Student: The target is a DUF3081 domain-containing protein from unclassified Caudoviricetes: MREQLLKLLNRFIYGTEELHTTGEGDSEIWTIISTHREKTLVTVEFQKHRIYLYNHLGDKYYFDHPETEAELGNLVTFIITTKR

The starting nanobody, numbered sequentially, is: QVQLQESGGGLVQAGGSLRLSCAASGSSIIVITTGWYRQAPGKQRELLASIDALGFTNYADSVKDRFTISRDNAKNTVYLQINSLKPEDTAVYYCNSLIAPRGSGPRDYWGQGTQVTVSS

Modelled complex:
Amino acid sequence: MREQLLKLLNRFIYGTEELHTTGEGDSEIWTIISTHREKTLVTVEFQKHRIYLYNHLGDKYYFDHPETEAELGNLVTFIITTKR
Amino acid sequence: QVQLQESGGGLVQAGGSLRLSCAASGSSIIVITTGWYRQAPGKQRELLASIDALGFTNYADSVKDRFTISRDNAKNTVYLQINSLKPEDTAVYYCNSLIAPRGSGPRDYWGQGTQVTVSS
């Protein structure tokens, strides 16, 4: 699911944005940044039991690890929505 | 503290139209997807239309010619325009939204339903 999530997110990373990954497993972190505004838009933190998301407004959210394509799509939609 | 409220139902003559509204309320919420459903007495609840925050829509074949789903993100409100109504459209109409409140995870929320009654 994580590789599929990355593929889907990359389709929505445009122009002045970059998606960076660091770490692995239960300590993997993804960041989507705006290179134009020099600003982190969203941070995705993969933990053992949950995924934590932080947007540029300082809001924190959490998701269960997606187990279905529908759950994966919802997570993608949320990340794309909250990064704006 | 997150709530969904349907409105816009009522009694209408066959051939008429209604616009149903599904308003989400709550502090610092993100509405991920919303679906409109209906349930007539003795029947299973059926999905009619859905829309996500990216603007993608889906419709059941039975209604896609007559129903239109849309959203107003500023108001956290999703609309269902229901046209060319027939007596067989009589049902309680429900909205369901997947909503993520600040500091929380996403959950499904259901409205209480709004009655649509179509007379001949």

Tutor: Every structure and binding outcome here is a prediction from a modelled interface, not a measurement.

Student: Is the nanobody's I30→L variant predicted to bind less well than the starting design?

Tutor: Yes, far weaker binding is predicted. I30, in CDR1, rests against F78, T81 and T82 on a target helix, and with leucine no reliable complex emerges. Leucine is equally hydrophobic but branches farther from the backbone, so shape probably matters here. The starting design remains the incumbent.

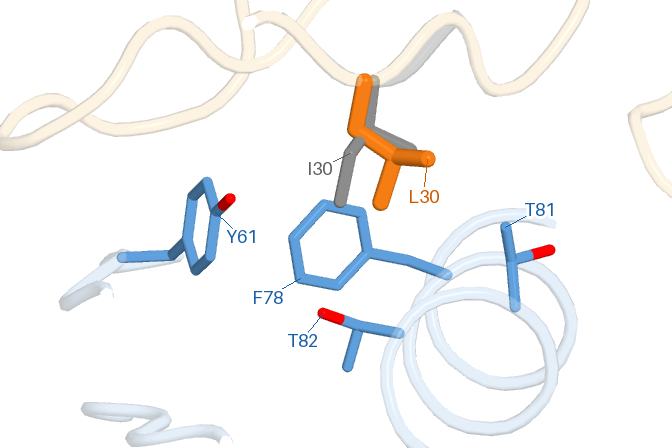
I30→L beside target Y61, F78, T81 and T82, with the old side chain gray, the new one orange and target residues blue. Each close-up shows one of several predicted models, with close polar atoms joined by dashes; only those that persist from model to model count as bonds in the text.

Student: Relative to the incumbent, is D52→G + G103→M + S104→N predicted to bind more tightly or more loosely?

Tutor: Much more loosely. D52, in CDR2, only grazes target T77, while G103 and S104, in CDR3, form backbone hydrogen bonds with K60 and Y62 on a target strand. The variant has no dependable placement. Larger side chains may upset that backbone pairing, but no single change can be blamed.

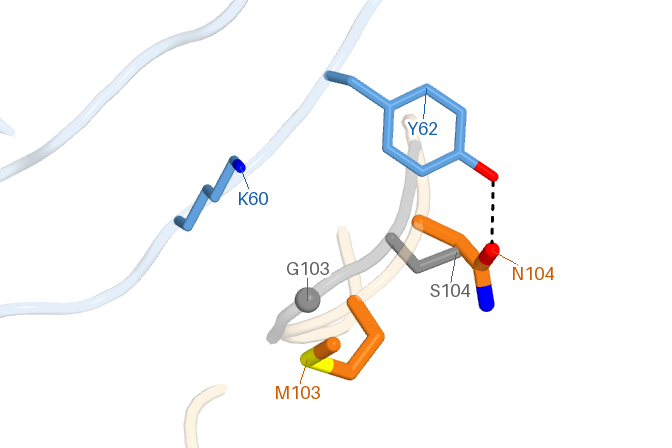
G103→M and S104→N with target K60 and Y62.

Student: Describe the expected binding of I32→H + A100→M + R102→V.

Tutor: It is expected to be far weaker, and its docking is uncertain. In the incumbent, I32 nestles among target F63, N74, T77 and F78, A100 meets target Y61 and F78, and R102 makes a salt bridge to target D59. Added polarity, added bulk or the lost charge could each contribute.

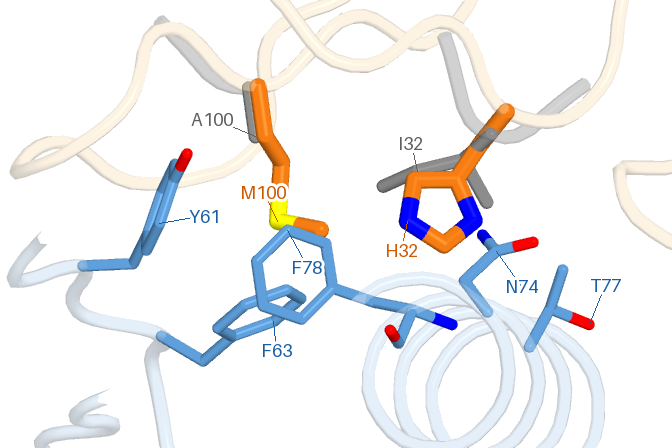
I32→H and A100→M, laid onto the earlier design's pose, with target Y61, F63, N74, T77 and F78.

Student: Is weaker binding expected from G105→H?

Tutor: No, comparable binding is expected. G105, in CDR3, hardly reaches target Y62, whereas histidine lies against it. There seems to be room for a ring, but this contact brings no clear gain, so the incumbent stays.

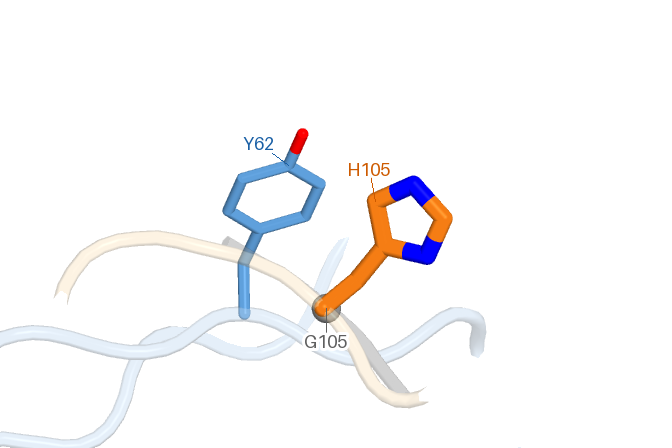
G105→H with target Y62.

Student: Is S104→G a tighter or a looser binder in the predictions?

Tutor: Tighter, and it becomes the incumbent. Glycine keeps the backbone hydrogen bond to target Y62. Elsewhere, binder S28 gains a backbone hydrogen bond to target Y61, and binder A53 settles against target T81. Glycine's conformational freedom may let the whole nanobody seat better.

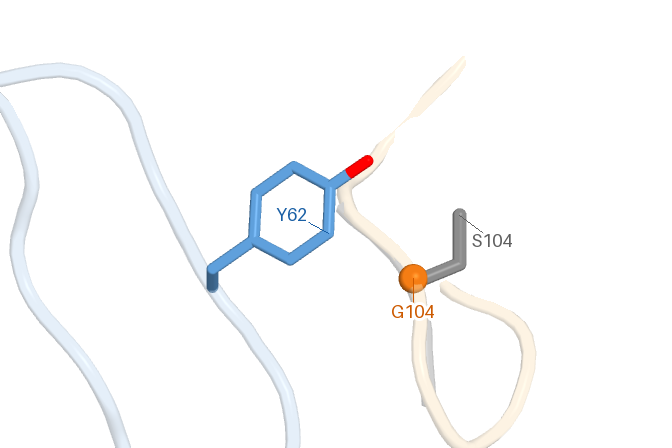
S104→G with target Y62.

Student: How does I30→V + L98→I + G104→L compare in modelled binding?

Tutor: It is predicted to bind far more weakly, with no trustworthy arrangement on the target. In the incumbent, I30 contacts target Y61, F78, T81 and T82, L98 in CDR3 leans on target N74, and G104 pairs with the strand. Leucine could hinder that pairing, though the changes cannot be separated here.

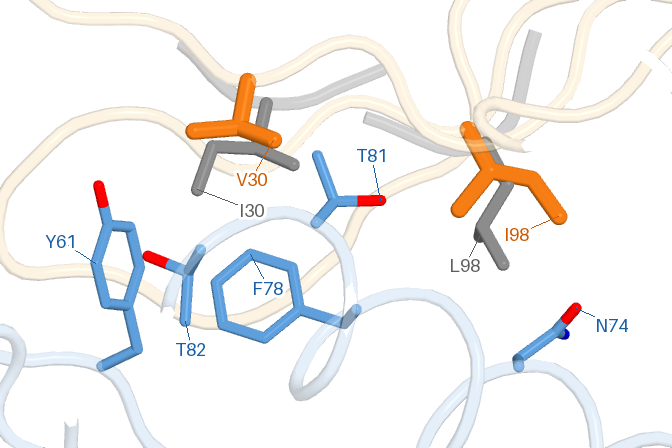
I30→V and L98→I with target Y61, N74, F78, T81 and T82.

Student: Is I30→L + I32→F + P101→F expected to bind less well?

Tutor: Yes, much weaker binding is expected, and the model cannot place it convincingly. Both isoleucines normally fit against the target helix, while P101 just skims target Y61. I30→L is already damaging alone, so this says little about either phenylalanine.

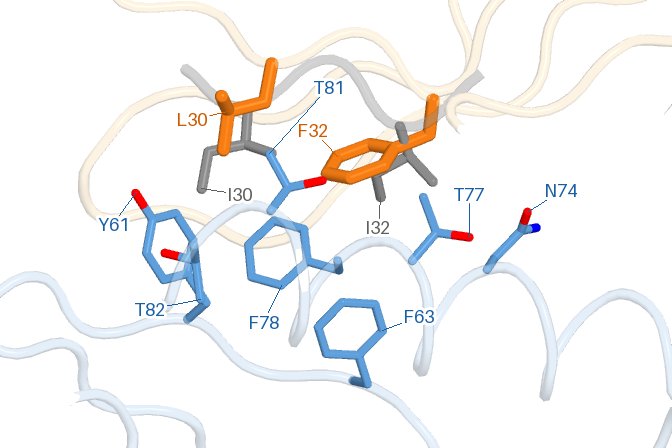
I32→F and I30→L with target Y61, F63, N74, T77, F78, T81 and T82.

Student: Is S28→G predicted to be tighter or looser?

Tutor: Neither; predicted affinity roughly matches the incumbent's. This CDR1 position keeps its hydrogen bond to target Y61, which uses the backbone and needs no serine side chain. Binder I30 loses target T82 and binder A100 loses target Y61, apparently at little cost. S28 stays.

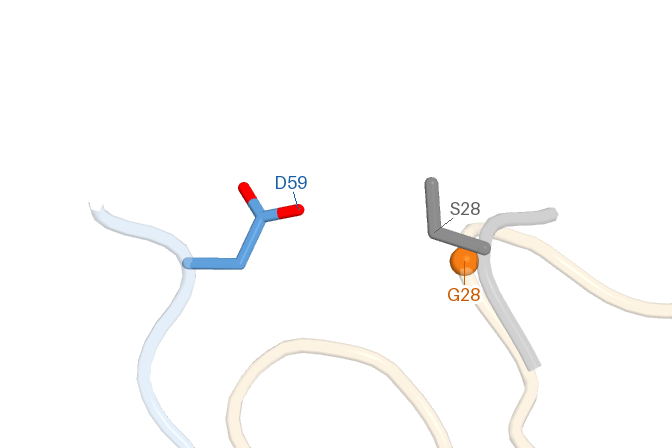
S28→G with target D59.

Student: Describe the expected binding of I30→V + P101→S + D108→Y.

Tutor: It is expected to be tighter, and all these changes carry forward. V30 keeps target F78 and T81 but gives up Y61 and T82, and binder A100 also slips off Y61. S101 skims that tyrosine as proline did. Y108 brushes target N74, where aspartate had no lasting contact. These contacts don't explain the gain, but valine, branched near the backbone like isoleucine, is evidently acceptable at 30.

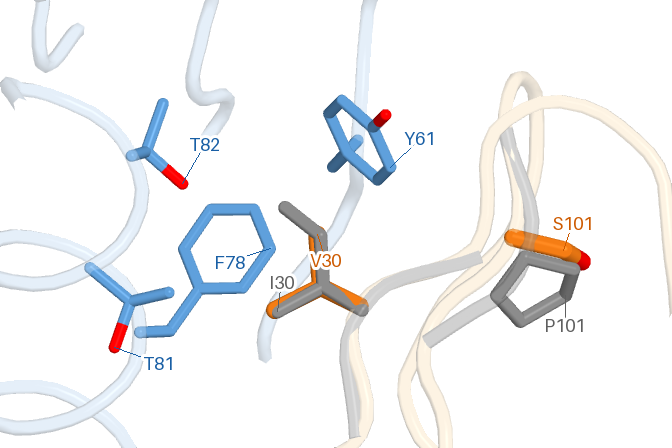
I30→V and P101→S with target Y61, F78, T81 and T82.

Student: Is D52→N predicted to weaken binding?

Tutor: No, better binding is predicted, making this the incumbent. Aspartate only grazes target T77, while asparagine sits against it. A neutral amide of similar size is probably easier to bury beside the helix than a charged carboxylate.

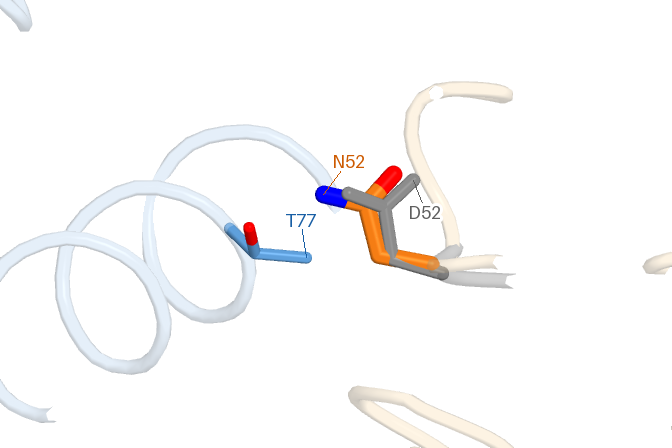
D52→N with target T77.

Student: Is A100→W modelled as tighter or looser?

Tutor: Far looser. Alanine's methyl group tucks against target Y61 and F78, where strand and helix meet. With tryptophan no credible complex forms, probably because the large ring doesn't fit that space.

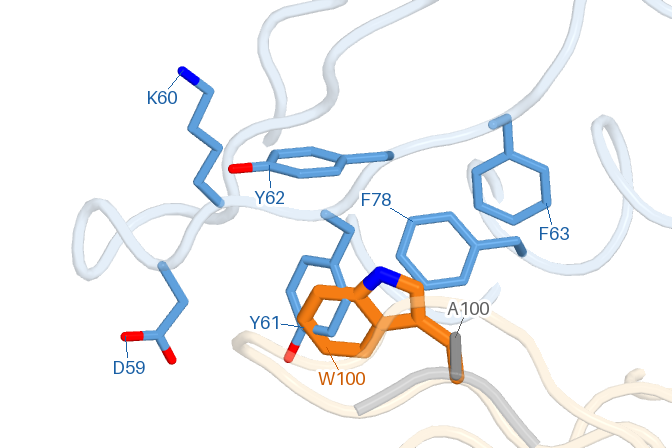
A100→W, laid onto the earlier design's pose, with target D59, K60, Y61, Y62, F63 and F78.

Student: How is L98→S predicted to bind?

Tutor: Its predicted binding is much weaker than the incumbent's. Leucine lies against target N74, whereas serine makes no persistent target contact. Although asparagine is polar, a short hydroxyl side chain seems a poor substitute for leucine's reach and packing. Leucine may also support CDR3 itself.

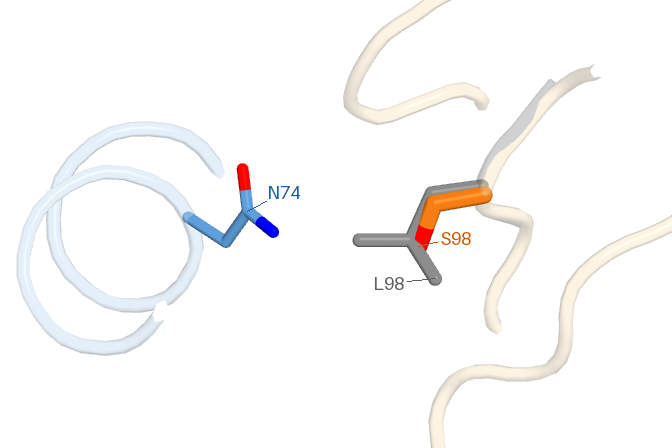
L98→S with target N74.

Student: Is weaker binding expected from F56→V + G104→P + P106→Y?

Tutor: Yes, far weaker binding is expected. Position 56 stays clear of the target. P104 touches target Y62 but loses the backbone hydrogen bond, which binder G103 and G105 now make instead. Y106 keeps proline's contact with target F63, adds N74, and hydrogen-bonds to the target backbone at N74 and L75. Meanwhile binder I32 loses F63 and binder N52 loses T77. The new contacts seem to come at the expense of the existing fit.

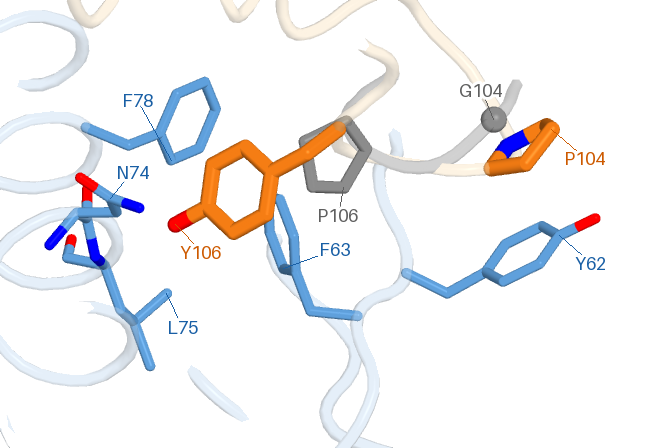
P106→Y and G104→P with target Y62, F63, N74, L75 and F78.

Student: Is A53→P expected to be tighter or looser?

Tutor: Looser. Alanine, in CDR2, rests on target T81, while proline meets T77 instead, a helical turn away. Its rigid ring may shift the loop into a less suitable position.

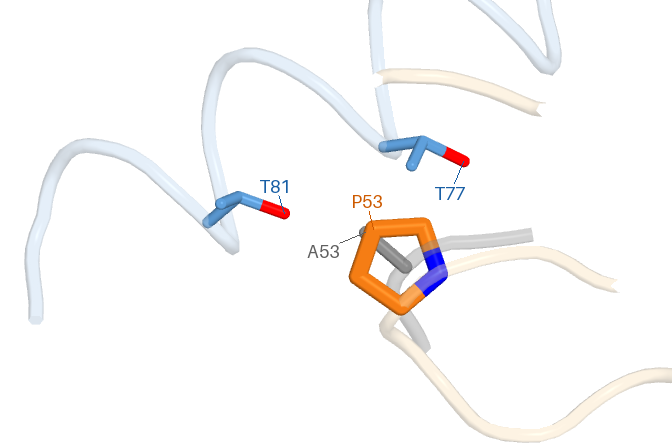
A53→P with target T77 and T81.

Student: Describe the modelled binding of G104→E + Y108→F.

Tutor: It is modelled as far weaker. E104 loses glycine's backbone hydrogen bond to target Y62 and only brushes Y61 and Y62. F108 lacks tyrosine's faint contact with target N74. Disrupted strand pairing is the likelier cause, though neither change is isolated.

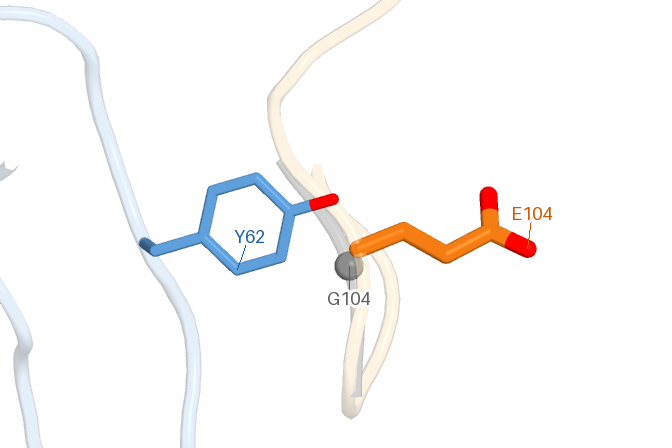
G104→E with target Y62.

Student: Is L54→V predicted to bind less well?

Tutor: Yes, weaker binding is predicted. Leucine, in CDR2, spans target F12, T77 and I80, while valine retains only I80. This largely hydrophobic patch appears to need the longer side chain.

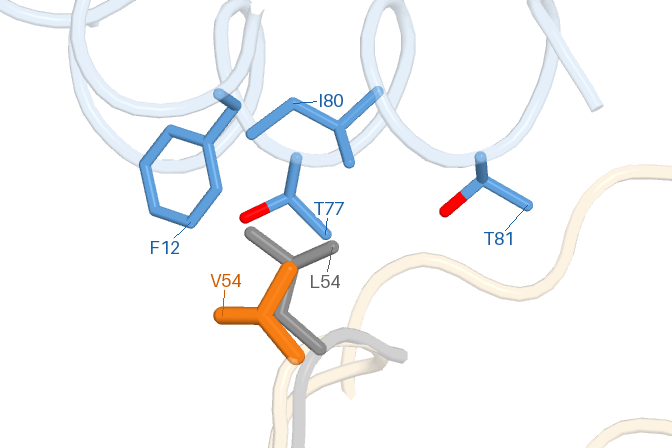
L54→V with target F12, T77, I80 and T81.

Student: Is F56→L + P106→K tighter or looser by prediction?

Tutor: Much looser. Position 56 again stays off the target, K106 touches target F63 as proline does, and binder R102 gains target Y61. The contacts don't account for the drop. Losing proline's rigidity or putting a charge beside an aromatic ring might, but F56→L could matter too.

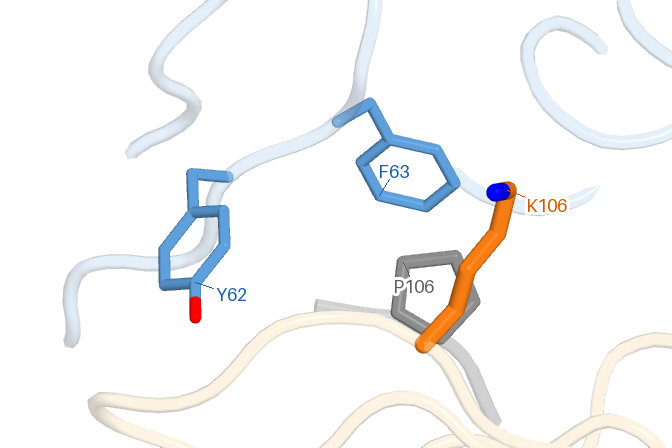
P106→K with target Y62 and F63.

Student: How is A100→Y expected to bind?

Tutor: It is expected to bind far more weakly. Tyrosine keeps alanine's contacts with target Y61 and F78, adds F63, and hydrogen-bonds to the backbone of target Y62. However, binder S28 loses its bond to Y61, and binder V30 and A53 both leave target T81. Considering the tryptophan result too, bulk here probably wedges the partners apart.

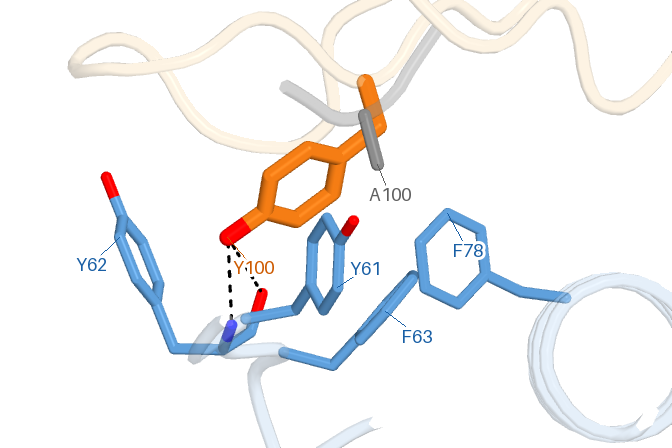
A100→Y with target Y61, Y62, F63 and F78.

Student: Is R102→A + G105→Y expected to bind less well?

Tutor: No, better binding is expected, and both changes are kept. A102 gives up the salt bridge but still touches target D59 and adds Y61, while binder S28 gains a hydrogen bond to D59. Where glycine hardly reached target Y62, Y105 lies against Y62, F63 and D64 and hydrogen-bonds to target R50. Tyrosine's reach may supply what histidine's did not, but neither change is tested alone.

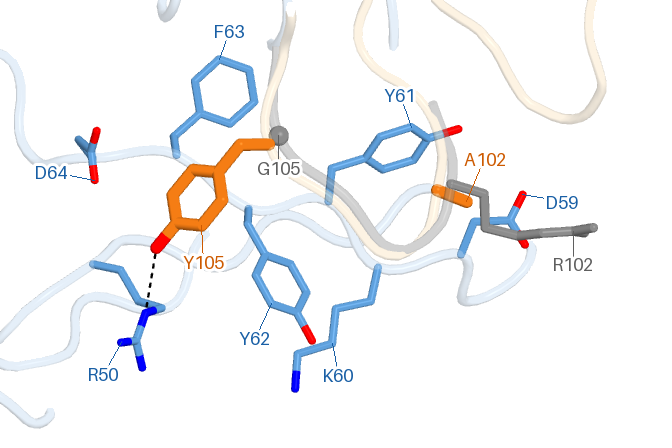
R102→A and G105→Y with target R50, D59, K60, Y61, Y62, F63 and D64.

Student: Which design is best overall?

Tutor: This last one, with a confidently modelled interface and far better predicted binding than the start. It carries I30→V + D52→N + P101→S + R102→A + S104→G + G105→Y + D108→Y.

Its sequence is: QVQLQESGGGLVQAGGSLRLSCAASGSSIVVITTGWYRQAPGKQRELLASINALGFTNYADSVKDRFTISRDNAKNTVYLQINSLKPEDTAVYYCNSLIASAGGYPRYYWGQGTQVTVSS

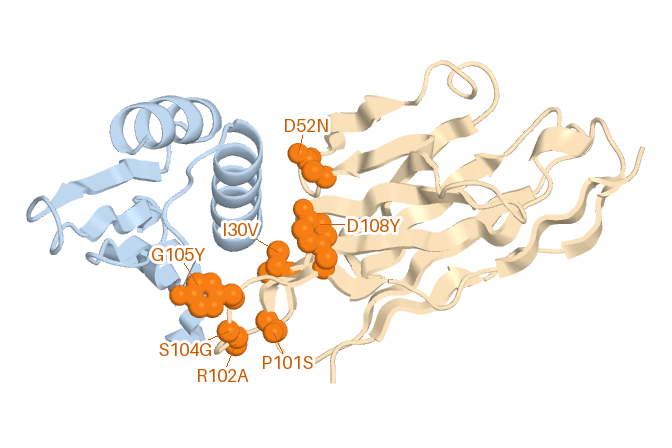
The whole final complex, with the target pale blue, the binder pale orange and side chains that differ from the start as orange spheres.

Student: What does this target want from a binder?

Tutor: The predictions favor a close fit to its helix and the neighboring strand. On the helix side, they favor valine or isoleucine at binder 30 against target F78 and T81, with I32 retained among target F63, N74, T77 and F78. In CDR2, they favor neutral N52, which ends up hydrogen-bonded to target T77, small A53 against T81, and L54 reaching F12 and I80. Binder L98 covers target N74, and binder 100 should stay small between Y61 and F78.

Along the strand, they favor glycines at binder 103 and 104, pairing backbone to backbone with target K60 and Y62, and P106 retained against target F63. There is room for tyrosine at binder 105, reaching target R50, and in that setting the salt bridge to D59 is dispensable.

They disfavor leucine at 30, proline at 53, shorter side chains at 54 or 98, and large rings at 100. Replacing P106 or putting larger residues at 103 or 104 also fares badly, though only in combined changes. Extra contacts appear to help only when the existing fit survives.